The antibody Fv covered a largely helical surface, with an adjoining loop, toward the C-terminal end of its target, an aryl-sulfate sulfotransferase from an unclassified Hyphomicrobium (possibly one domain of the protein). No experiment stood behind the structures or outcomes described here; all were computed.

Target sequence: MSRPVKRSFSLRGHQTSISLEQPFWDALKDAAEKEGKTPAAIVAEIDEARGDSGLSGAVRMWILDYFRRRRALEDYNGGNRD

Starting design: VH: DVQLQESGPSLVKPSQTLSLTCSVTGDSVISGDWSWIRKFPGNRLEYMGYVNIQGIIVYNPSLKSRISITRDTSKNQYYLDLNSVTTEDTATYYCANYLLLYWGQGTLVTVSA VL: DIVLTQSPATLSVTPGNSVSLSCRASQSVENYFHWYQQKSHESPRLLIKAASTRLSGIPSRFSGSGSGTDFTLSINSVETEDFGMYFCQQSADTIDTFGGGTKLEIK

This is the structural model for those sequences.
Amino acid sequence: MSRPVKRSFSLRGHQTSISLEQPFWDALKDAAEKEGKTPAAIVAEIDEARGDSGLSGAVRMWILDYFRRRRALEDYNGGNRD
Amino acid sequence: DVQLQESGPSLVKPSQTLSLTCSVTGDSVISGDWSWIRKFPGNRLEYMGYVNIQGIIVYNPSLKSRISITRDTSKNQYYLDLNSVTTEDTATYYCANYLLLYWGQGTLVTVSA
Amino acid sequence: DIVLTQSPATLSVTPGNSVSLSCRASQSVENYFHWYQQKSHESPRLLIKAASTRLSGIPSRFSGSGSGTDFTLSINSVETEDFGMYFCQQSADTIDTFGGGTKLEIK
Repeated sequence: MSRPVKRSFSLRGHQTSISLEQPFWDALKDAAEKEGKTPAAIVAEIDEARGDSGLSGAVRMWILDYFRRRRALEDYNGGNRD
Repeated sequence: DVQLQESGPSLVKPSQTLSLTCSVTGDSVISGDWSWIRKFPGNRLEYMGYVNIQGIIVYNPSLKSRISITRDTSKNQYYLDLNSVTTEDTATYYCANYLLLYWGQGTLVTVSA
Repeated sequence: DIVLTQSPATLSVTPGNSVSLSCRASQSVENYFHWYQQKSHESPRLLIKAASTRLSGIPSRFSGSGSGTDFTLSINSVETEDFGMYFCQQSADTIDTFGGGTKLEIK
């Protein structure tokens, strides 16, 4: 299991840090590219929506939902690639 | 076969909370991904939000301060709460899976003094 | 938001004739695009998924075409059971959006 990697962002004037394992950083980067956004922009959207949950956990959960939904849409639209 | 059935009040007063239930049969509510959609007079459809199998919730940003979607595994139901309703929330409300393959019959909710 | 614009709003047709319904997206949705039929007092029914894939049980007179931003639903030899509302829907964005609908009615 990869160790969490800490990175800092400026979100709405506040310095905020999140810690994610490298595969999650890679997945966040991939999602951002697909959405035409920066990773920071996605984290900001998650932060705005998350309520009381911790930001690192909220980002992991968002990543999980994002790729699961895309997989489900691909299966729904055309069938399995595997 | 998965079947979805909406239930709740047909009339709600302005400023109150609209509360609807979707009863799921043929599948477990914790094993699927579930959504709420509404159809306004004039045939405009709006996707309100969903809860996925992991309990992650996504709301339409236009509703995010007013909407809540929750699940109850013991009753095999999921719920919509919409706070602070106005007459503009008058619509037919549908439950559906989040990819919109399976739909309930819909329930008309009128918001009126 | 991705805006879907359907045209025409109403389409009058004599049974037996063929029609095409149009939907245009404000940005590319690739093939994350679907067509629904809704008859009076019924819930929407999925006809065509992924722009062009007809669901099992949907008559072969229905077909979909297009990709990206411009999509068409074609109905060859309209039958009386086909009258009702038709909606396009995109699933490319996290929150789906729908077109305003086309009412197919008897001429």

Numbering is sequential along each chain rather than by an antibody scheme. Binder residues are marked heavy or light, and unmarked residues belong to the target.

In the starting design, heavy Asp33 formed a salt bridge with Arg68, and light Asp96 formed one with Arg69. Heavy Tyr50 and heavy Asn52 hydrogen-bonded to Asp65, while both chains gathered around Leu73 and Tyr76. Each round mutated the running best, initially this design, and was judged against it.

Round 1 combined heavy Leu99 to Asn with light Ser91 to Thr, and the predicted consequence for complex formation was a loss. Heavy Leu99, in CDR-H3, had rested against Ala72, Leu73 and Tyr76, and light Ser91, in CDR-L3, had made a backbone hydrogen bond with Arg69. The variant could not be placed reliably. A polar amide may have suited that hydrophobic patch poorly, but neither mutation was tested alone.

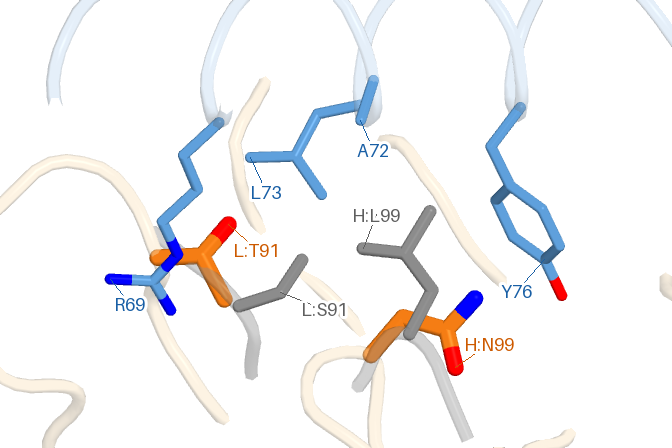
Heavy Leu99 to Asn and light Ser91 to Thr, with old side chains in gray, new ones in orange, and target Arg69, Ala72, Leu73 and Tyr76 in blue. Dashes in these pictures mark polar contacts in a single prediction; the text follows the consensus of the predictions, so the two can differ.

Following light Asp96 to Glu in round 2, the target was predicted to be bound less well than by the running best. This CDR-L3 aspartate had paired with Arg69, and no dependable binding arrangement emerged for the glutamate. Since the charge was preserved, the salt bridge probably depended on side-chain length.

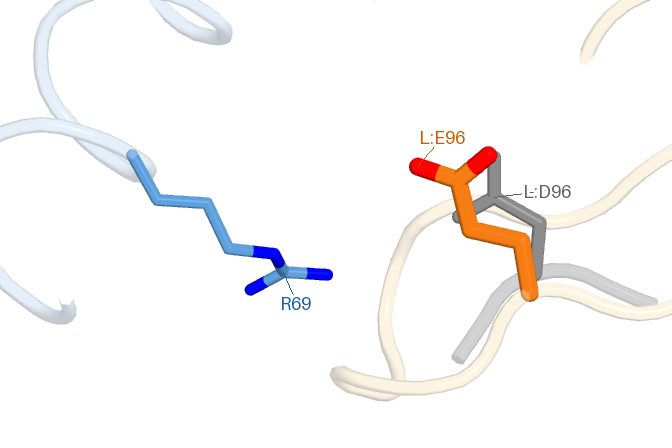
Light Asp96 to Glu, with target Arg69.

In round 3, heavy Gln54 to Glu underperformed the running best in predicted binding. The CDR-H2 glutamine had lain against Leu64, whereas the variant's position on the target was uncertain. A charge beside a hydrophobic residue may have been costly.

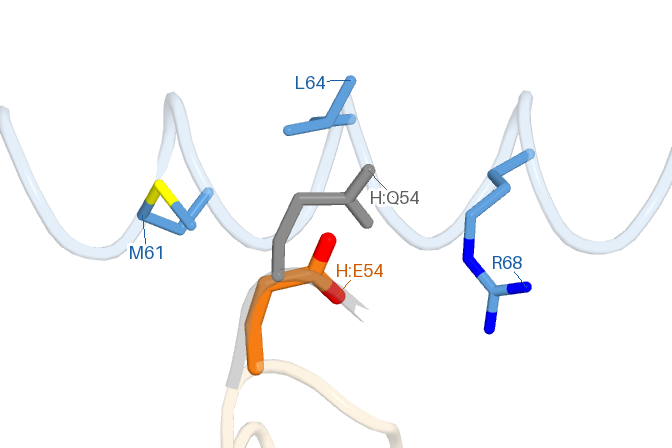
Heavy Gln54 to Glu, with target Met61, Leu64 and Arg68.

With heavy Ile53 to Val in round 4, the target was expected to be held about as tightly as before. Both side chains leaned on Arg68 from CDR-H2, suggesting that the extra methylene mattered little, although heavy Tyr98 lost its hydrogen bond to that arginine. The mutation was not kept.

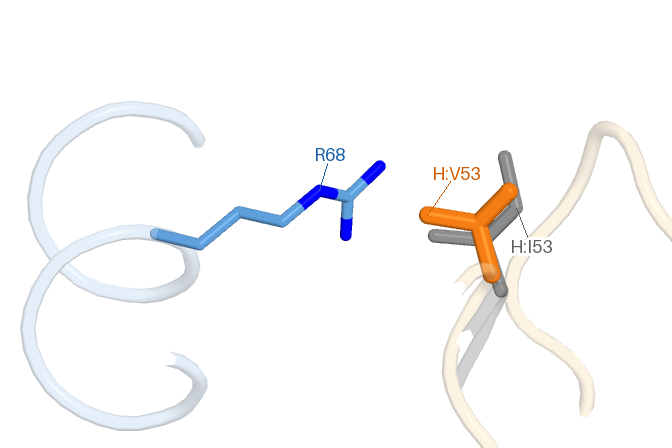
Heavy Ile53 to Val, with target Arg68.

The light Thr94 to Gln variant of round 5 was a stronger predicted binder than the running best. The CDR-L3 threonine had only grazed Arg69, while the longer glutamine reached Asp65 and hydrogen-bonded to it, a plausible source of the gain. This variant became the running best.

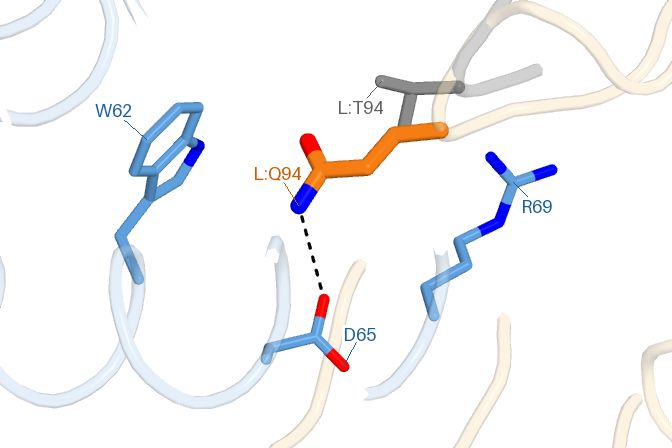
Light Thr94 to Gln, with target Trp62, Asp65 and Arg69.

Round 6 paired heavy Ile56 to Phe with light Gln94 to Pro, for a computed gain in complex formation. In CDR-H2, the phenylalanine kept the isoleucine's contacts with Met61 and Asp65 and added Trp62. The proline gave up the hydrogen bond to Asp65 and settled against Tyr66, while light Tyr32 turned from Asn77 to Arg70. Packing against aromatic residues may have outweighed the lost bonds, though the credit could not be divided. Both mutations were carried forward.

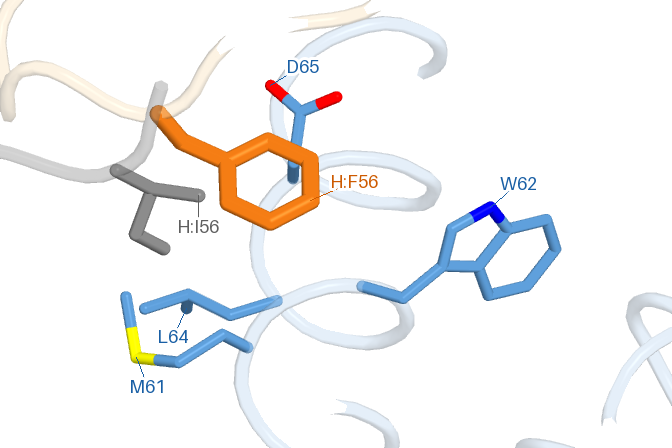
Heavy Ile56 to Phe, with target Met61, Trp62, Leu64 and Asp65.

After heavy Phe56 to Ile, heavy Leu99 to Ala and heavy Leu101 to Asp in round 7, the target was predicted to be bound far less well. The original residues had covered Met61, Trp62 and Asp65 at one end of the site, and Ala72, Leu73, Tyr76 and Arg81 at the other. No reliable complex was obtained, perhaps because hydrophobic cover was reduced at both ends at once. The running best stood.

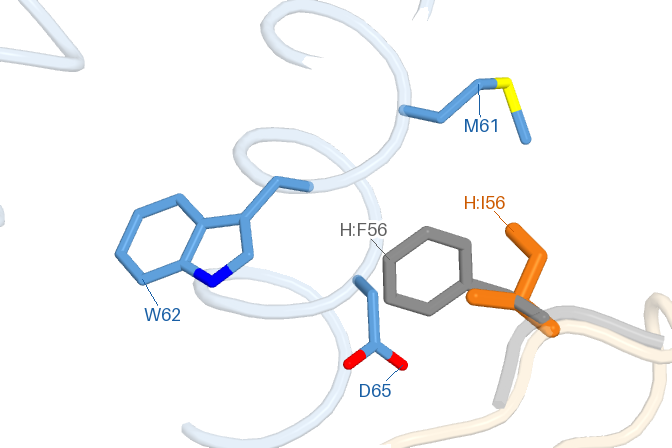
Heavy Phe56 to Ile, with the variant laid onto the earlier design's pose, beside target Met61, Trp62 and Asp65.

The round 8 set of heavy Leu99 to Ile, heavy Leu101 to Ile and light Ala92 to Val outperformed the running best in predicted binding. The pose shifted. Heavy Ile99 kept Ala72 and Leu73 but left Tyr76, and heavy Ile101 kept Tyr76 but left Arg81. In CDR-L3, where the alanine had made only glancing contacts, light Val92 packed against Lys34 and Glu35 and formed backbone hydrogen bonds with Tyr66 and Arg70.

Heavy Tyr47 and the backbone of heavy Tyr98 also gained hydrogen bonds to Arg69, and light Gln27 gained one to the Glu35 backbone, although some contacts elsewhere were lost. The new seating probably accounted for the improvement, which could not be assigned to one mutation. All three were retained.

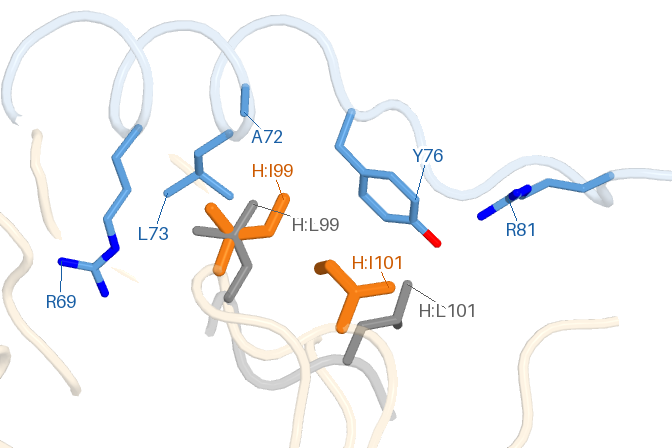
Heavy Leu99 to Ile and heavy Leu101 to Ile, with target Arg69, Ala72, Leu73, Tyr76 and Arg81.

With light Ser56 to Arg in round 9, the modelled hold on the target was about equally tight. The CDR-L2 serine had touched Gly78 and shared a backbone-to-backbone hydrogen bond with Asn77. Arginine kept only the Gly78 contact, suggesting that the bond contributed little, and was not adopted.

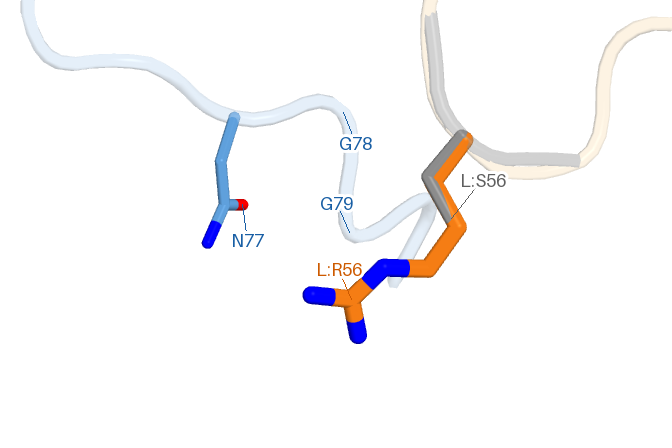
Light Ser56 to Arg, with target Asn77, Gly78 and Gly79.

The light Ser56 to Tyr variant of round 10 was a roughly equivalent predicted binder. Tyrosine preserved both of the serine's interactions, but its ring found no new partner. This position beside the target's loop appeared indifferent to side-chain type, and the serine stayed.

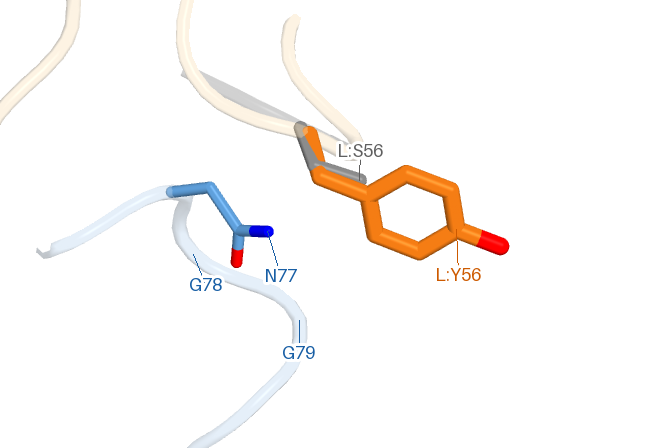
Light Ser56 to Tyr, with target Asn77, Gly78 and Gly79.

Round 11 introduced light Lys49 to Ile, light Asp93 to Tyr and light Pro94 to Val, and the predicted consequence for complex formation was a large loss. The framework lysine had hydrogen-bonded to the backbone of Leu73, Glu74 and Tyr76, whereas isoleucine could only pack against Leu73 and Asn77. The pose moved: light Tyr93 met Lys37 and Glu45 in place of the aspartate's backbone bond with Arg70, and light Val94 left Glu35, Tyr66 and Arg69 for Glu45 and Ile46, retaining Trp62.

Heavy Tyr47 and heavy Tyr50 lost contacts with Arg69, and heavy Asp33 came close to the like-charged Asp65. The new contacts apparently failed to compensate, and the set was discarded.

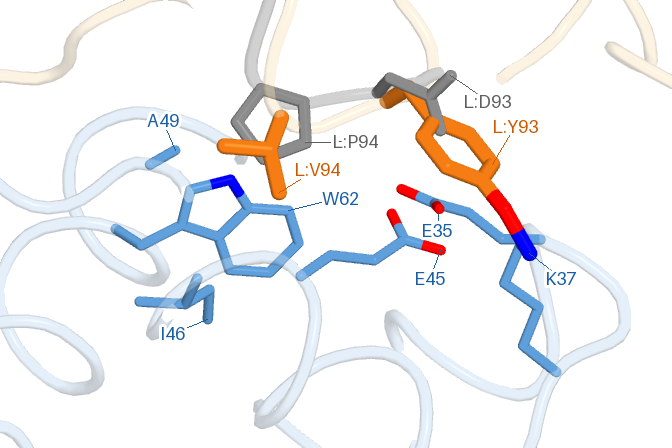
Light Pro94 to Val and light Asp93 to Tyr, with the old binder laid onto the new pose, beside target Glu35, Lys37, Glu45, Ile46, Ala49 and Trp62.

Following light Glu30 to Thr in round 12, the target was predicted to be bound better than by the running best. The CDR-L1 glutamate had scarcely reached Lys34, and the threonine made no lasting contact. Light Leu55 lost its contact with Gly78, and light Val92 its backbone bond with Arg70, so the contacts did not explain the gain. The mutation was carried forward.

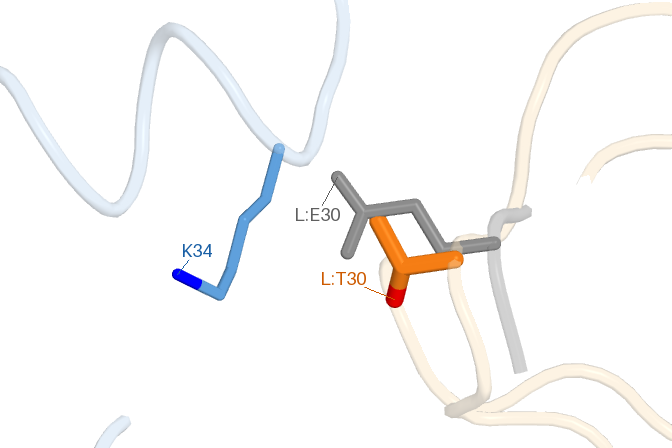
Light Glu30 to Thr, with target Lys34.

In round 13, light Asp93 to Leu fell far short of the running best in computed binding. The CDR-L3 aspartate had sat near the like-charged Glu35 while making a backbone bond with Arg70. Leucine instead packed against Ile42, Glu45 and Trp62 in a shifted pose, and heavy Tyr47 and heavy Tyr50 again lost contacts with Arg69. The resemblance to round 11 suggested that a bulky, less polar residue here was enough to unseat the binder. The aspartate remained.

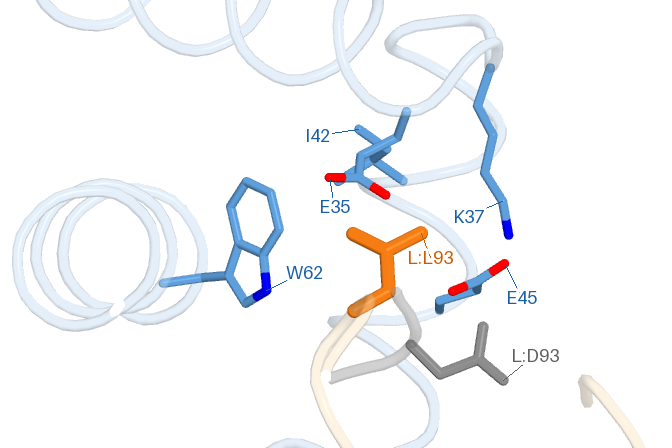
Light Asp93 to Leu, with the old binder laid onto the new pose, beside target Glu35, Lys37, Ile42, Glu45 and Trp62.

With heavy Ile101 to Pro, heavy Tyr102 to Ser and light Asp96 to Gly in round 14, the target was expected to be held far more weakly. Heavy Ile101 had rested on Tyr76, heavy Tyr102 had brushed it, and light Asp96 had paired with Arg69. The variant found no trustworthy placement and was dropped. Removing the salt bridge was a likely contributor, given round 2, but proline could also have distorted CDR-H3.

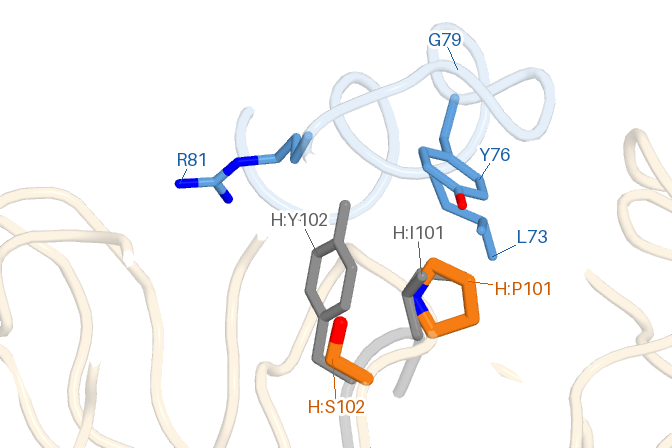
Heavy Ile101 to Pro and heavy Tyr102 to Ser, with the variant laid onto the earlier design's pose, beside target Leu73, Tyr76, Gly79 and Arg81.

The light Val92 to Tyr variant of round 15 was a much weaker predicted binder. Tyrosine engaged Lys34 and Arg70 through packing and hydrogen bonds, but gave up the valine's contacts with Glu35 and Tyr66. Light Gln27 lost its bond to Glu35, and light Tyr32 its contact with Lys34. The ring was probably too large for a space that had accepted alanine and valine, and it was not kept.

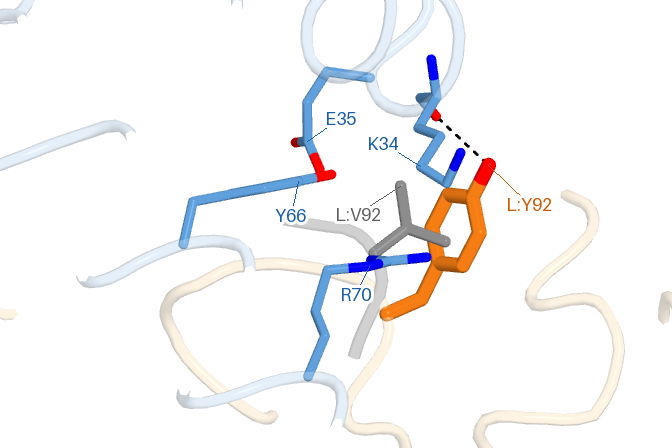
Light Val92 to Tyr, with target Lys34, Glu35, Tyr66 and Arg70.

Round 16 tested heavy Tyr98 to Arg, which brought a large computed loss in complex formation. The CDR-H3 tyrosine had hydrogen-bonded to Arg68 and, through a backbone bond and packing, held Arg69. Arginine gained a salt bridge with Asp65 but put positive charge beside Arg69, which lost contacts with heavy Tyr47 and heavy Tyr50. Repulsion and the disturbed tyrosine cluster probably outweighed the new ion pair.

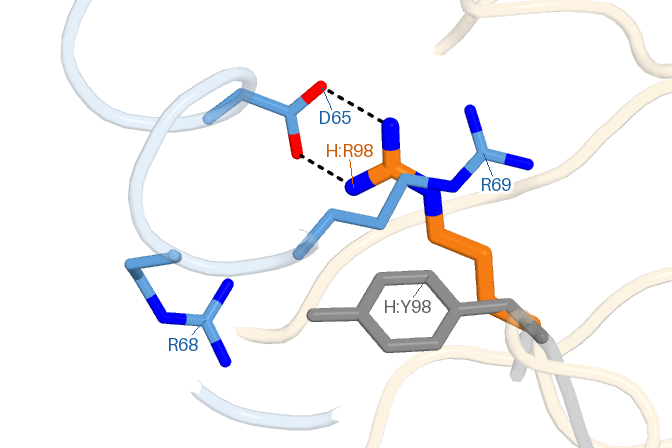
Heavy Tyr98 to Arg, with target Asp65, Arg68 and Arg69.

The best design overall was that of round 12, which was predicted to bind far better than the start and had a confidently modelled interface. It carried heavy Ile56 to Phe, heavy Leu99 to Ile, heavy Leu101 to Ile, light Glu30 to Thr, light Ala92 to Val and light Thr94 to Pro.

Final design: VH: DVQLQESGPSLVKPSQTLSLTCSVTGDSVISGDWSWIRKFPGNRLEYMGYVNIQGFIVYNPSLKSRISITRDTSKNQYYLDLNSVTTEDTATYYCANYILIYWGQGTLVTVSA VL: DIVLTQSPATLSVTPGNSVSLSCRASQSVTNYFHWYQQKSHESPRLLIKAASTRLSGIPSRFSGSGSGTDFTLSINSVETEDFGMYFCQQSVDPIDTFGGGTKLEIK

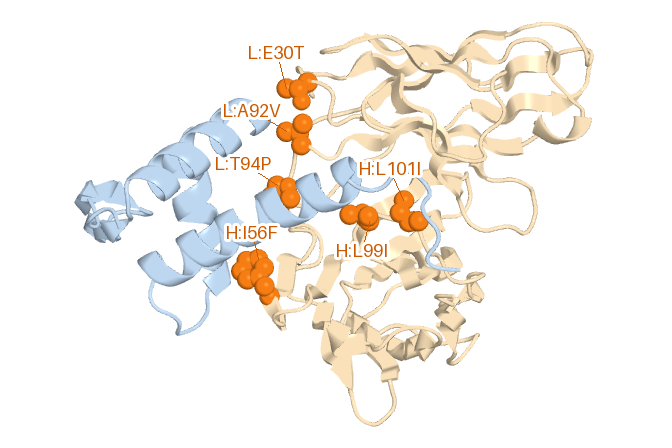
The whole final complex, with the target in pale blue, the binder in pale orange and side chains that differ from the start as orange spheres.

Overall, the predictions favored a binder centered on Arg69, with a short acidic side chain at light Asp96 and neutral aromatics at heavy Tyr47, heavy Tyr50 and heavy Tyr98. Alongside, heavy Asp33 paired with Arg68, and heavy Tyr50 and heavy Asn52 bonded to Asp65. Favored designs had hydrophobic cover on both flanks: heavy Phe56 over Met61 and Trp62, and heavy Ile99 and heavy Ile101 over Ala72, Leu73 and Tyr76. They also had compact light Val92, light Asp93 and light Pro94 near Glu35, Tyr66 and Arg70, with light Lys49 bonding to the backbone at the helix end. Light Thr30 was preferred to glutamate for no evident reason, while light Ser56 and heavy Ile53 tolerated the changes tried.

The predictions disfavored lengthening light Asp96, acidifying heavy Gln54, placing positive charge at heavy Tyr98, and putting large side chains at light Val92 or light Asp93. Sets that made the hydrophobic CDR-H3 positions smaller or polar also fared poorly. New contacts did not improve predicted binding when they came at the expense of the tyrosines around Arg69.